Mutating a minibinder against a Myxococcota SCP domain protein

The starting design was a helical minibinder of 94 residues, modelled with its first two helices lying against an SCP domain-containing protein from Myxococcota. All structures and changes in binding described here came from computation, not from experiment.

Target sequence: MKTMRWWFVAVLLGTAACGDADAGMDGCSDPELEVCQVFALVNEERAAAGLPAYTWNRELGISAQLHADDMVDQSYFSHTSLDGRTFDQRMRDAGYDGGPRGENIALGQRSAEQVMGDWMDSDGHRRNILSSNSNEIGVGFLDNRWVQNFGFADRSGE

Starting design: MRRRRFDFDSEEWEEFVETLADFKIMLRYGPGEEEIESNIRILRELFADFDDEDFDEFLRELVKLAEEEDVGSEEFRRRLEELYEEYLRRRGRR

Here is the predicted structure of the unmutated complex.
């Protein structure tokens, strides 16, 4: 038994010293994460269309990631979960307190650029990305499943 | 069990458009059989008024139409309605 490797690994893994750069920020600032690359590309497309940027929402991110995880874990690809939940129910289960607005999914793309290109070439998917009726987004990714969840909330205090 | 006709003016249209658009893109990437089957099952239920043979032929024409038109566009819908009515006439289900 190689006991020195076990305790040494545990010490190296047990830190929050990786200071999450997005504590108190927009919630997705790591350019090496696929979900953050999709978020950035979405806002590039919106800026090119003269639209306000989407804001990252933590609960939408959780909802999107859990759906991506579930589609991988159970080997399916659908807007409706195998337990019958739709995207709006998943978003509320994740604690989203805004109005659900839409979902895009994709399977097989190996990069954020590839999935964004495919979504923008599809009328329905592009409408969600360029919507004037949404202002919040969360993105999930696992293996080769991609999920965008879109919502709306007035955070101005009105 | 009797199944009503597909309703182009309802949530069935939206579910259909989303499912087909996703299916079209996914097929480019060589998905697993279970992912393909789950999507075909969704489409099968939306067109439950067809028997299996008619649905299989309809699905092939549907995929071809989706390659030619953006799914959910006005032209796609017009051509799909014509295709659907053709299959209804074949079975006497108007």
């Amino acid at each position: 038994m190689k006991t020195m490797r076990w305790w040494f690994v545990a010490v190296l893994l047990g830190t929050a010293a990786c200071g999450d750069a997005d504590a108190g920020m927009d919630g997705c600032s790591d350019p090496e994460l696929e979900v953050c690359q999709v978020f950035a590309l979405v806002n590039e497309e919106r800026a090119a269309a003269g639209l306000p940027a989407y804001t990252w929402n933590r609960e939408l991110g959780i909802s999107a990631q859990l759906h991506a995880d579930d589609m991988v874990d159970q080997s399916y690809f659908s807007h409706t979960s195998l337990d019958g939940r739709t995207f709006d129910q998943r978003m509320r289960d994740a604690g989203y307190d805004g109005g659900p607005r839409g979902e895009n999914i994709a399977l097989g793309q190996r990069s954020a650029e590839q999935v964004m290109g495919d979504w923008m070439d599809s009328d329905g998917h592009r409408r969600n990305i360029l919507s004037s009726n949404s202002n919040e987004i969360g993105v999930g990714f696992l293996d080769n499943r991609w999920v965008q969840n879109f919502g709306f909330a007035d955070r101005s205090g009105e | 069990m009797r199944r009503r006709r597909f309703d182009f003016d309802s949530e069935e249209w939206e579910e259909f458009v989303e499912t087909l658009a996703d299916f079209k893109i996914m097929l480019r990437y060589g998905p697993g059989e279970e992912e393909i089957e789950s999507n075909i099952r969704i489409l099968r239920e939306l067109f439950a008024d067809f028997d299996d043979e008619d649905f299989d032929e309809f699905l092939r024409e549907l995929v071809k139409l989706a390659e030619e038109e953006d799914v959910g566009s006005e032209e796609f819908r017009r051509r799909l309605e014509e295709l659907y009515e053709e299959y209804l006439r074949r079975r006497g289900r108007r």

On the binder's helix 1, D22 lay against the target's F77 and I105 and hydrogen-bonded to H79 and H125, while M26 rested on F77 and L107. Binder residues I25, R28 and Y29 gathered around the target's D118. From helix 2, E35 reached across the target loop from S75 to F77 and formed a salt bridge with R145.

Trial 1, M26I+Y29R+S38M, was predicted to be severely damaging, and no reliable complex emerged. The binder's M26 had covered target F77 and L107, and Y29 had lain along G108, Q109 and Q114 while hydrogen-bonding to D118. S38 had only grazed F77. A branched isoleucine and a flexible arginine may have fitted these surfaces poorly, though no single mutation could be blamed.

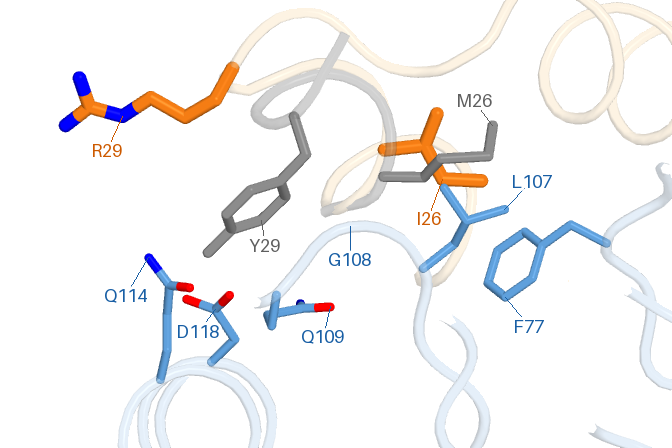
Y29R and M26I laid onto the earlier pose near target F77, L107 and D118, with old side chains gray, new ones orange and target residues blue. Only one of the repeated predictions is pictured each time, with dashes for its possible hydrogen bonds; the text follows the consensus of the predictions, so the two can differ.

In trial 2, I25V+R28Y+D70N ranked far worse than the starting design, again without a dependable pose. Valine shortened the binder side chain resting on target D118, and tyrosine could not replace the salt bridge from R28 to that residue. D70N removed a negative charge near target D123, but any relief was evidently insufficient.

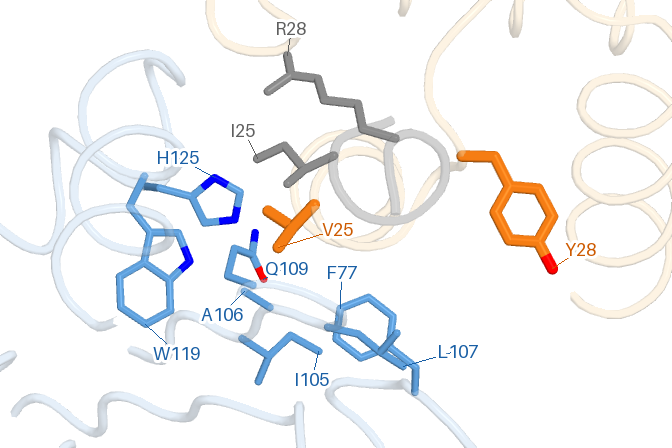
I25V and R28Y laid onto the earlier pose, with target I105, L107, W119 and H125.

D22S+N39S+D70N, trial 3, was predicted to destabilize the complex greatly, leaving its geometry uncertain. Serine was probably too short to reproduce the bonds from binder D22 to target H79 and H125, or from N39 to the backbone of F77.

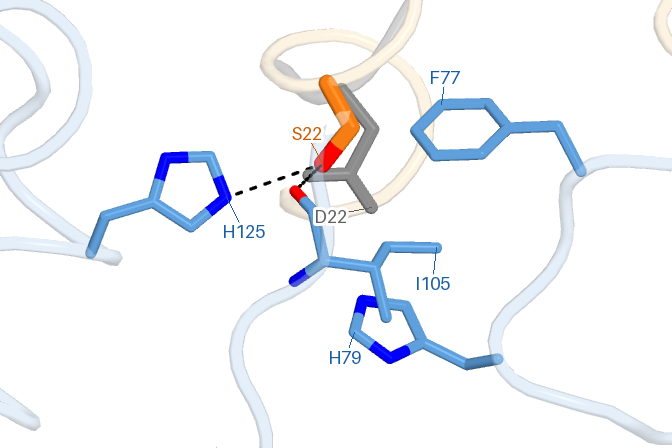
D22S with target F77, H79, I105 and H125.

Trial 4 introduced E18M+A21S and was predicted to be neutral. The binder's E18 had only brushed target H79, whereas methionine settled against G124 and H125. Serine at 21 stayed at the fringe of target S122 and H125, as alanine had. The added contact brought no net gain, and the starting design was kept.

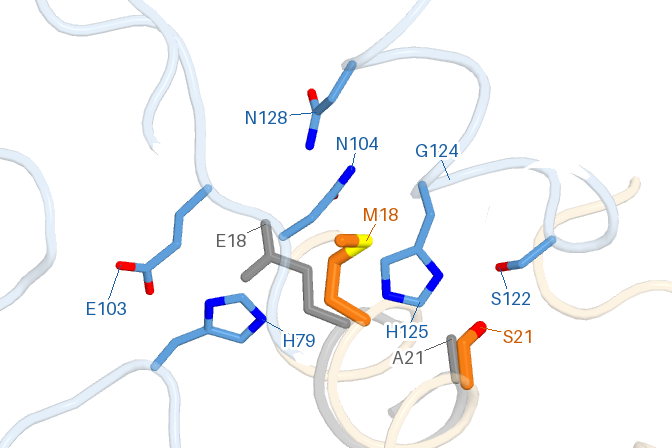
E18M and A21S near target H79, S122, G124 and H125.

Trial 5, E18M+T19N+I36V+N39M, was predicted to be advantageous. The binder's M18 again met target G124 and H125, N19 came just within reach of H79, and position 36 stayed clear of the target. N39M exchanged a hydrogen bond to the backbone of target F77 for nonpolar contact with that residue. Meanwhile binder S38 took up a bond to the same backbone and leaned on Y76, and E34 met S75. This closer fit along helix 2 may explain the gain. All four mutations were carried forward as the best design so far.

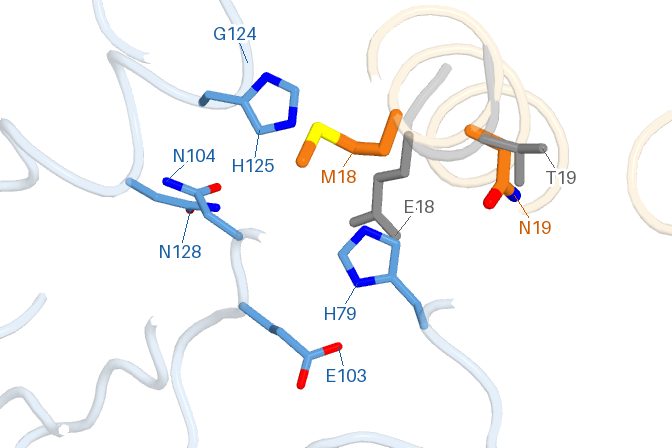
E18M and T19N near target H79, G124 and H125.

With D22E+E35Q+I42V in trial 6, the binder was predicted to bind more weakly than the best design so far. Its longer E22 kept the bonds to both target histidines and added one to the backbone of I105. Uncharged Q35, however, lost the salt bridge to target R145 and the contact with S75 and Y76, and V42 drew back from S78, where isoleucine had rested. The losses at 35 seemed the likeliest cost.

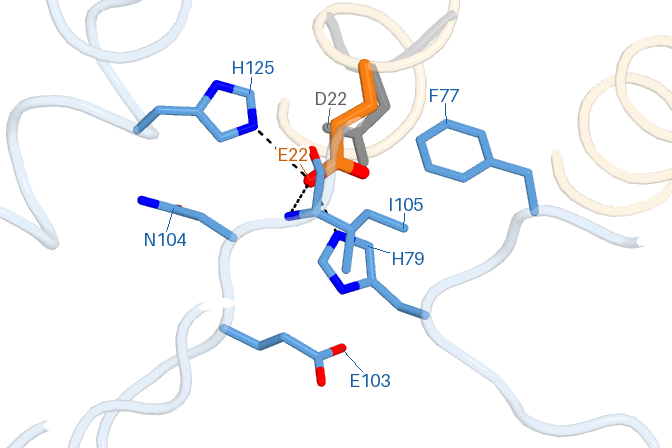
D22E with target F77, H79, I105 and H125.

Trial 7, D22T+I25L+E34Q+S38V, ranked much worse. The binder's T22 and L25 preserved their predecessors' contacts, and Q34 added a bond to the backbone of target S75. But valine at 38 had no hydroxyl to offer the F77 backbone and slipped off Y76, while binder M39 and I42 lost their hold on F77 and S78. Helix 2 appeared to have loosened from the target loop.

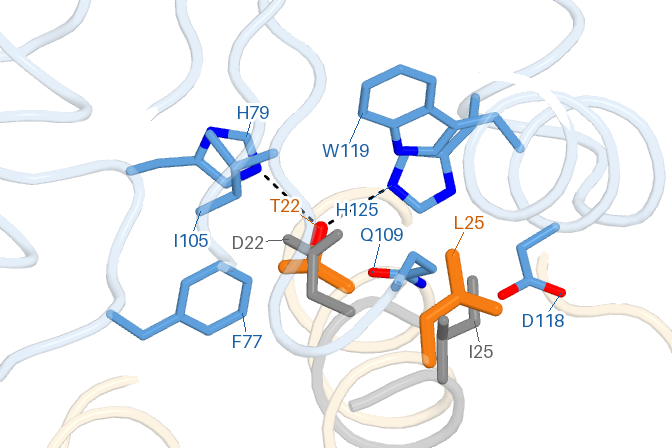
D22T and I25L with target F77, H79, D118 and H125.

In trial 8, A21S+I42V was predicted to be beneficial. The binder's S21 remained at the edge of target S122 and H125, and V42 made less contact with S78 than isoleucine had, so the contacts did not explain the improvement. Both mutations had appeared before, in combinations that brought no gain. Here they were kept, giving a new best design so far.

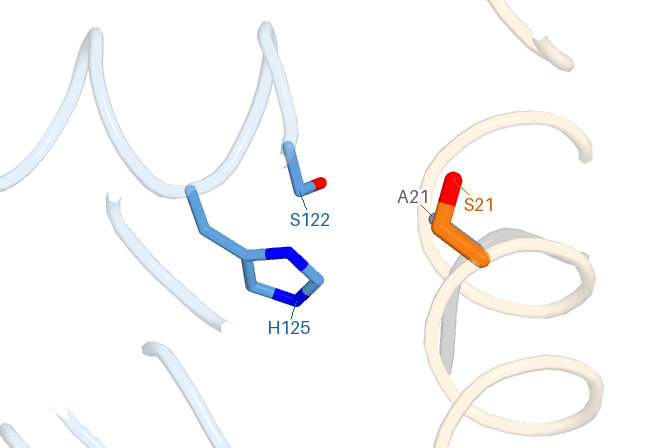
A21S beside target S122 and H125.

N19Y+M26Y was predicted to be strongly deleterious in trial 9, and the binder could not be placed reliably. Its N19 had merely skimmed target H79, while M26 had fitted against F77 and L107. Bulky, rigid rings may have crowded either site.

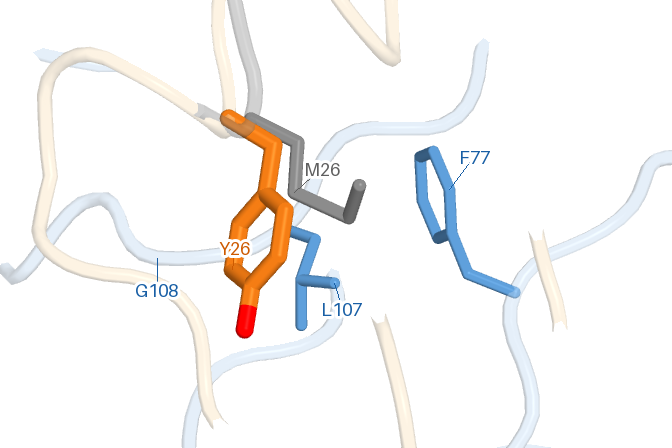
M26Y with target F77, L107 and G108.

Trial 10, P31M+E34Y+E35D, ranked far below the best design so far and yielded no trustworthy pose. It replaced a binder loop proline bordering target L107, put a ring where E34 had met S75, and shortened the acid that reached R145. Either a changed loop shape or a poorer fit of helix 2 could have been responsible.

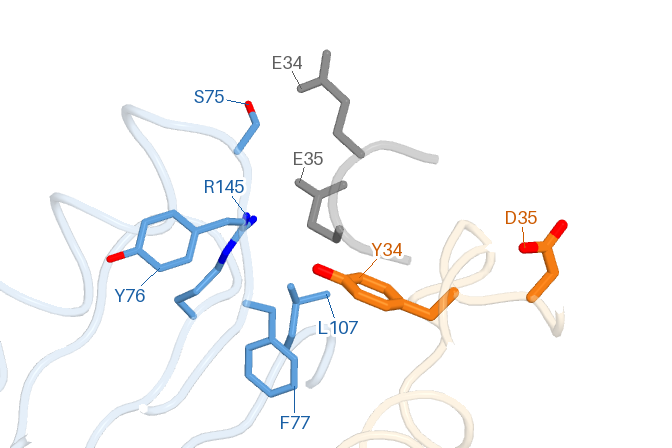
E35D and E34Y laid onto the earlier pose, with target S75, Y76, F77 and R145.

For trial 11, E14D+M26I, the prediction was much weaker binding, with no settled arrangement. The binder's E14 had formed a salt bridge with target R127, which a shorter aspartate might struggle to reach. M26 had also been replaced in trials 1 and 9, always in company, suggesting without proving that its slender, flexible chain suited target F77 and L107.

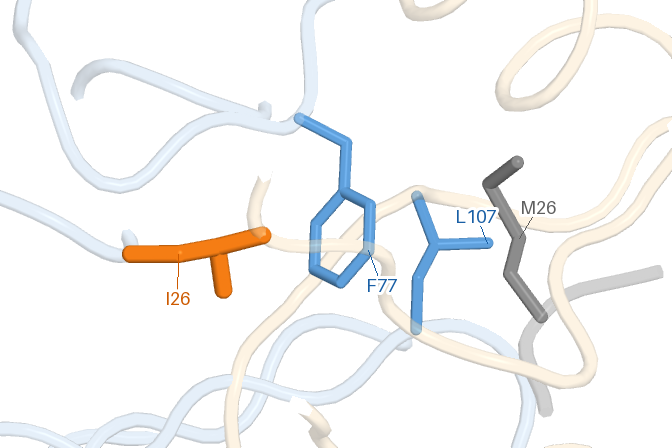
M26I laid onto the earlier pose beside target F77 and L107.

R28M+Y29K+E35D+S38H was predicted to be highly damaging in trial 12, and the pose was again unresolved. These mutations removed the binder arginine and tyrosine that bonded to target D118, shortened the partner of R145, and put a ring where the small S38 had approached the F77 backbone. Both helices were probably disturbed.

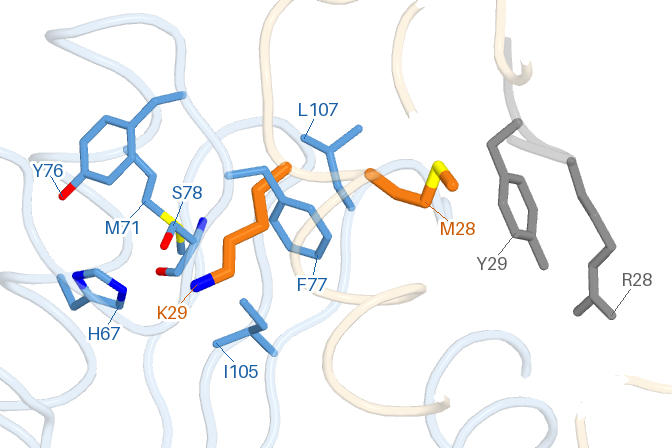
Y29K and R28M laid onto the earlier pose, with target Y76, F77, I105 and L107.

Trial 13, N19I+E35R, was predicted to destabilize the complex substantially. The binder's I19 made no lasting contact. Arginine at 35, now carrying the same charge as target R145, lost that salt bridge and kept only L107. Binder E34 and S38 also let go of the target loop, and a new contact between binder F23 and target F77 did not compensate. Charge repulsion plausibly displaced helix 2.

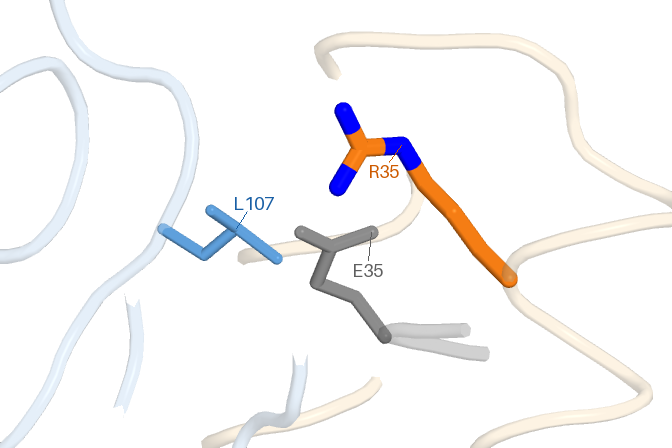
E35R near target L107, with the old binder laid onto the new pose.

In trial 14, E14Q+R28K+E35D ranked far worse. The binder's K28 and D35 retained the salt bridges to target D118 and R145, but D35 no longer reached S75 or Y76, and E34 left S75 too. Neutral Q14 lost the bridge to target R127. The result suggested that length mattered at 35 as well as charge, although the other mutations may have contributed.

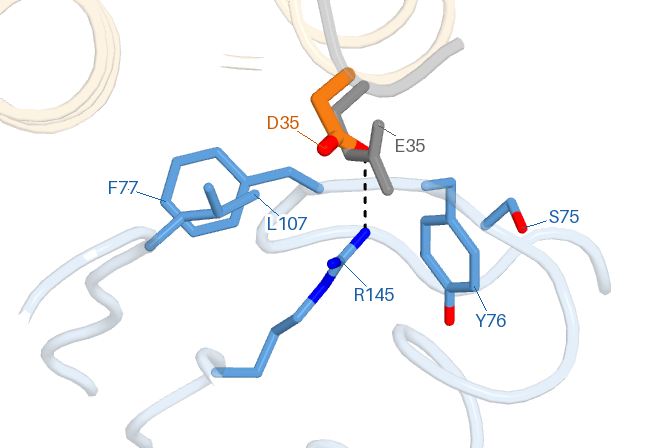
D35 from the E35D mutation, with target S75, Y76, L107 and R145.

Trial 15, M18Q+E35Y+S38E, was predicted to be very deleterious and gave no credible complex. It made the binder's contact with target G124 and H125 more polar, removed the acid facing R145, and replaced the hydroxyl near the F77 backbone with a larger, charged group. Any of these could have hurt.

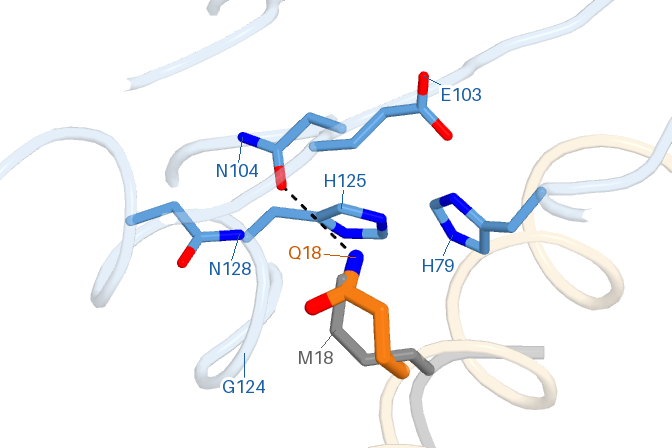
M18Q near target H79, G124 and H125.

E34D+S38N+V42E, trial 16, was predicted to weaken binding. The binder's E42 gained a hydrogen bond to target S78, but D34 retreated from S75 and N38 lost the bond to the F77 backbone. On helix 1, E14 lost its bridge to R127 and Y29 lay less closely against D118. The new bond apparently could not offset the looser fit.

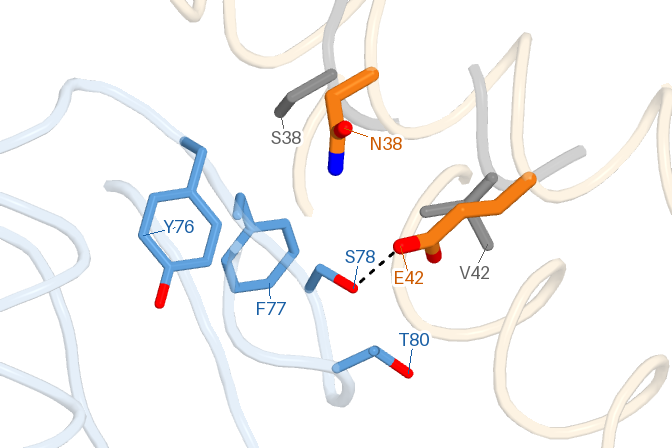
S38N and V42E with target Y76, F77, S78 and T80.

Trial 17, G30K+L46F+E86R, was predicted to stabilize the complex, and all three mutations were kept. These binder positions, in a loop, helix 2 and helix 4, made no sustained contact with the target before or after. An effect on the binder's own fold or overall charge was possible, but the contacts offered no explanation.

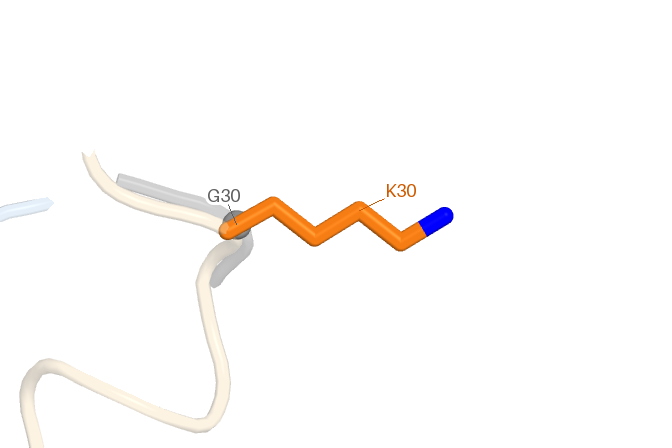
G30K, with no target residue close enough to be drawn.

That design was the best overall, combining E18M+T19N+A21S+G30K+I36V+N39M+I42V+L46F+E86R. It ranked far better than the start, and its interface was modelled with confidence.

Final design: MRRRRFDFDSEEWEEFVMNLSDFKIMLRYKPGEEEVESMIRVLREFFADFDDEDFDEFLRELVKLAEEEDVGSEEFRRRLEELYERYLRRRGRR

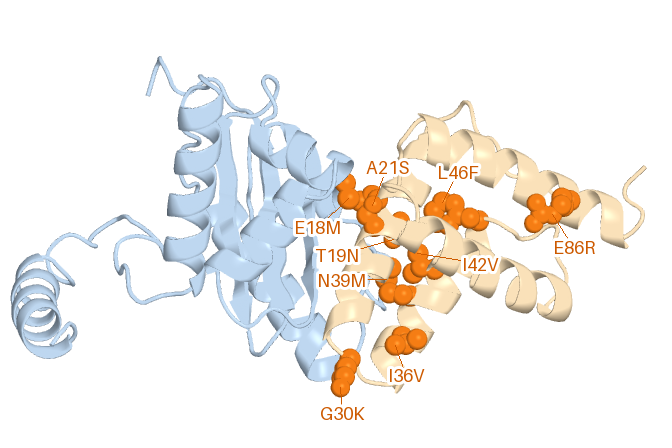
The final complex, with the target pale blue, the binder pale orange and side chains that differ from the start as orange spheres.

Because mutations always came in groups, the preferences at individual positions remained inferences. On the binder's helix 1, the predictions favored an aspartate at 22 bonding to target H79 and H125, a methionine at 26 over F77 and L107, and I25, R28 and Y29 supplying nonpolar contact, positive charge and a hydroxyl around D118. Methionine at 18 was compatible with target G124 and H125. On helix 2, they favored a full-length glutamate at 35 facing target R145, E34 beside S75, a small hydroxyl-bearing serine at 38 for the F77 backbone, and methionine at 39 against F77.

They disfavored combinations that shortened, neutralized or reversed the charge of binder E35, put branched or aromatic residues at 26, enlarged S38, or stripped D118 of its partners. The predicted gains came from designs that left the central contacts intact and changed residues at their edges or away from the target.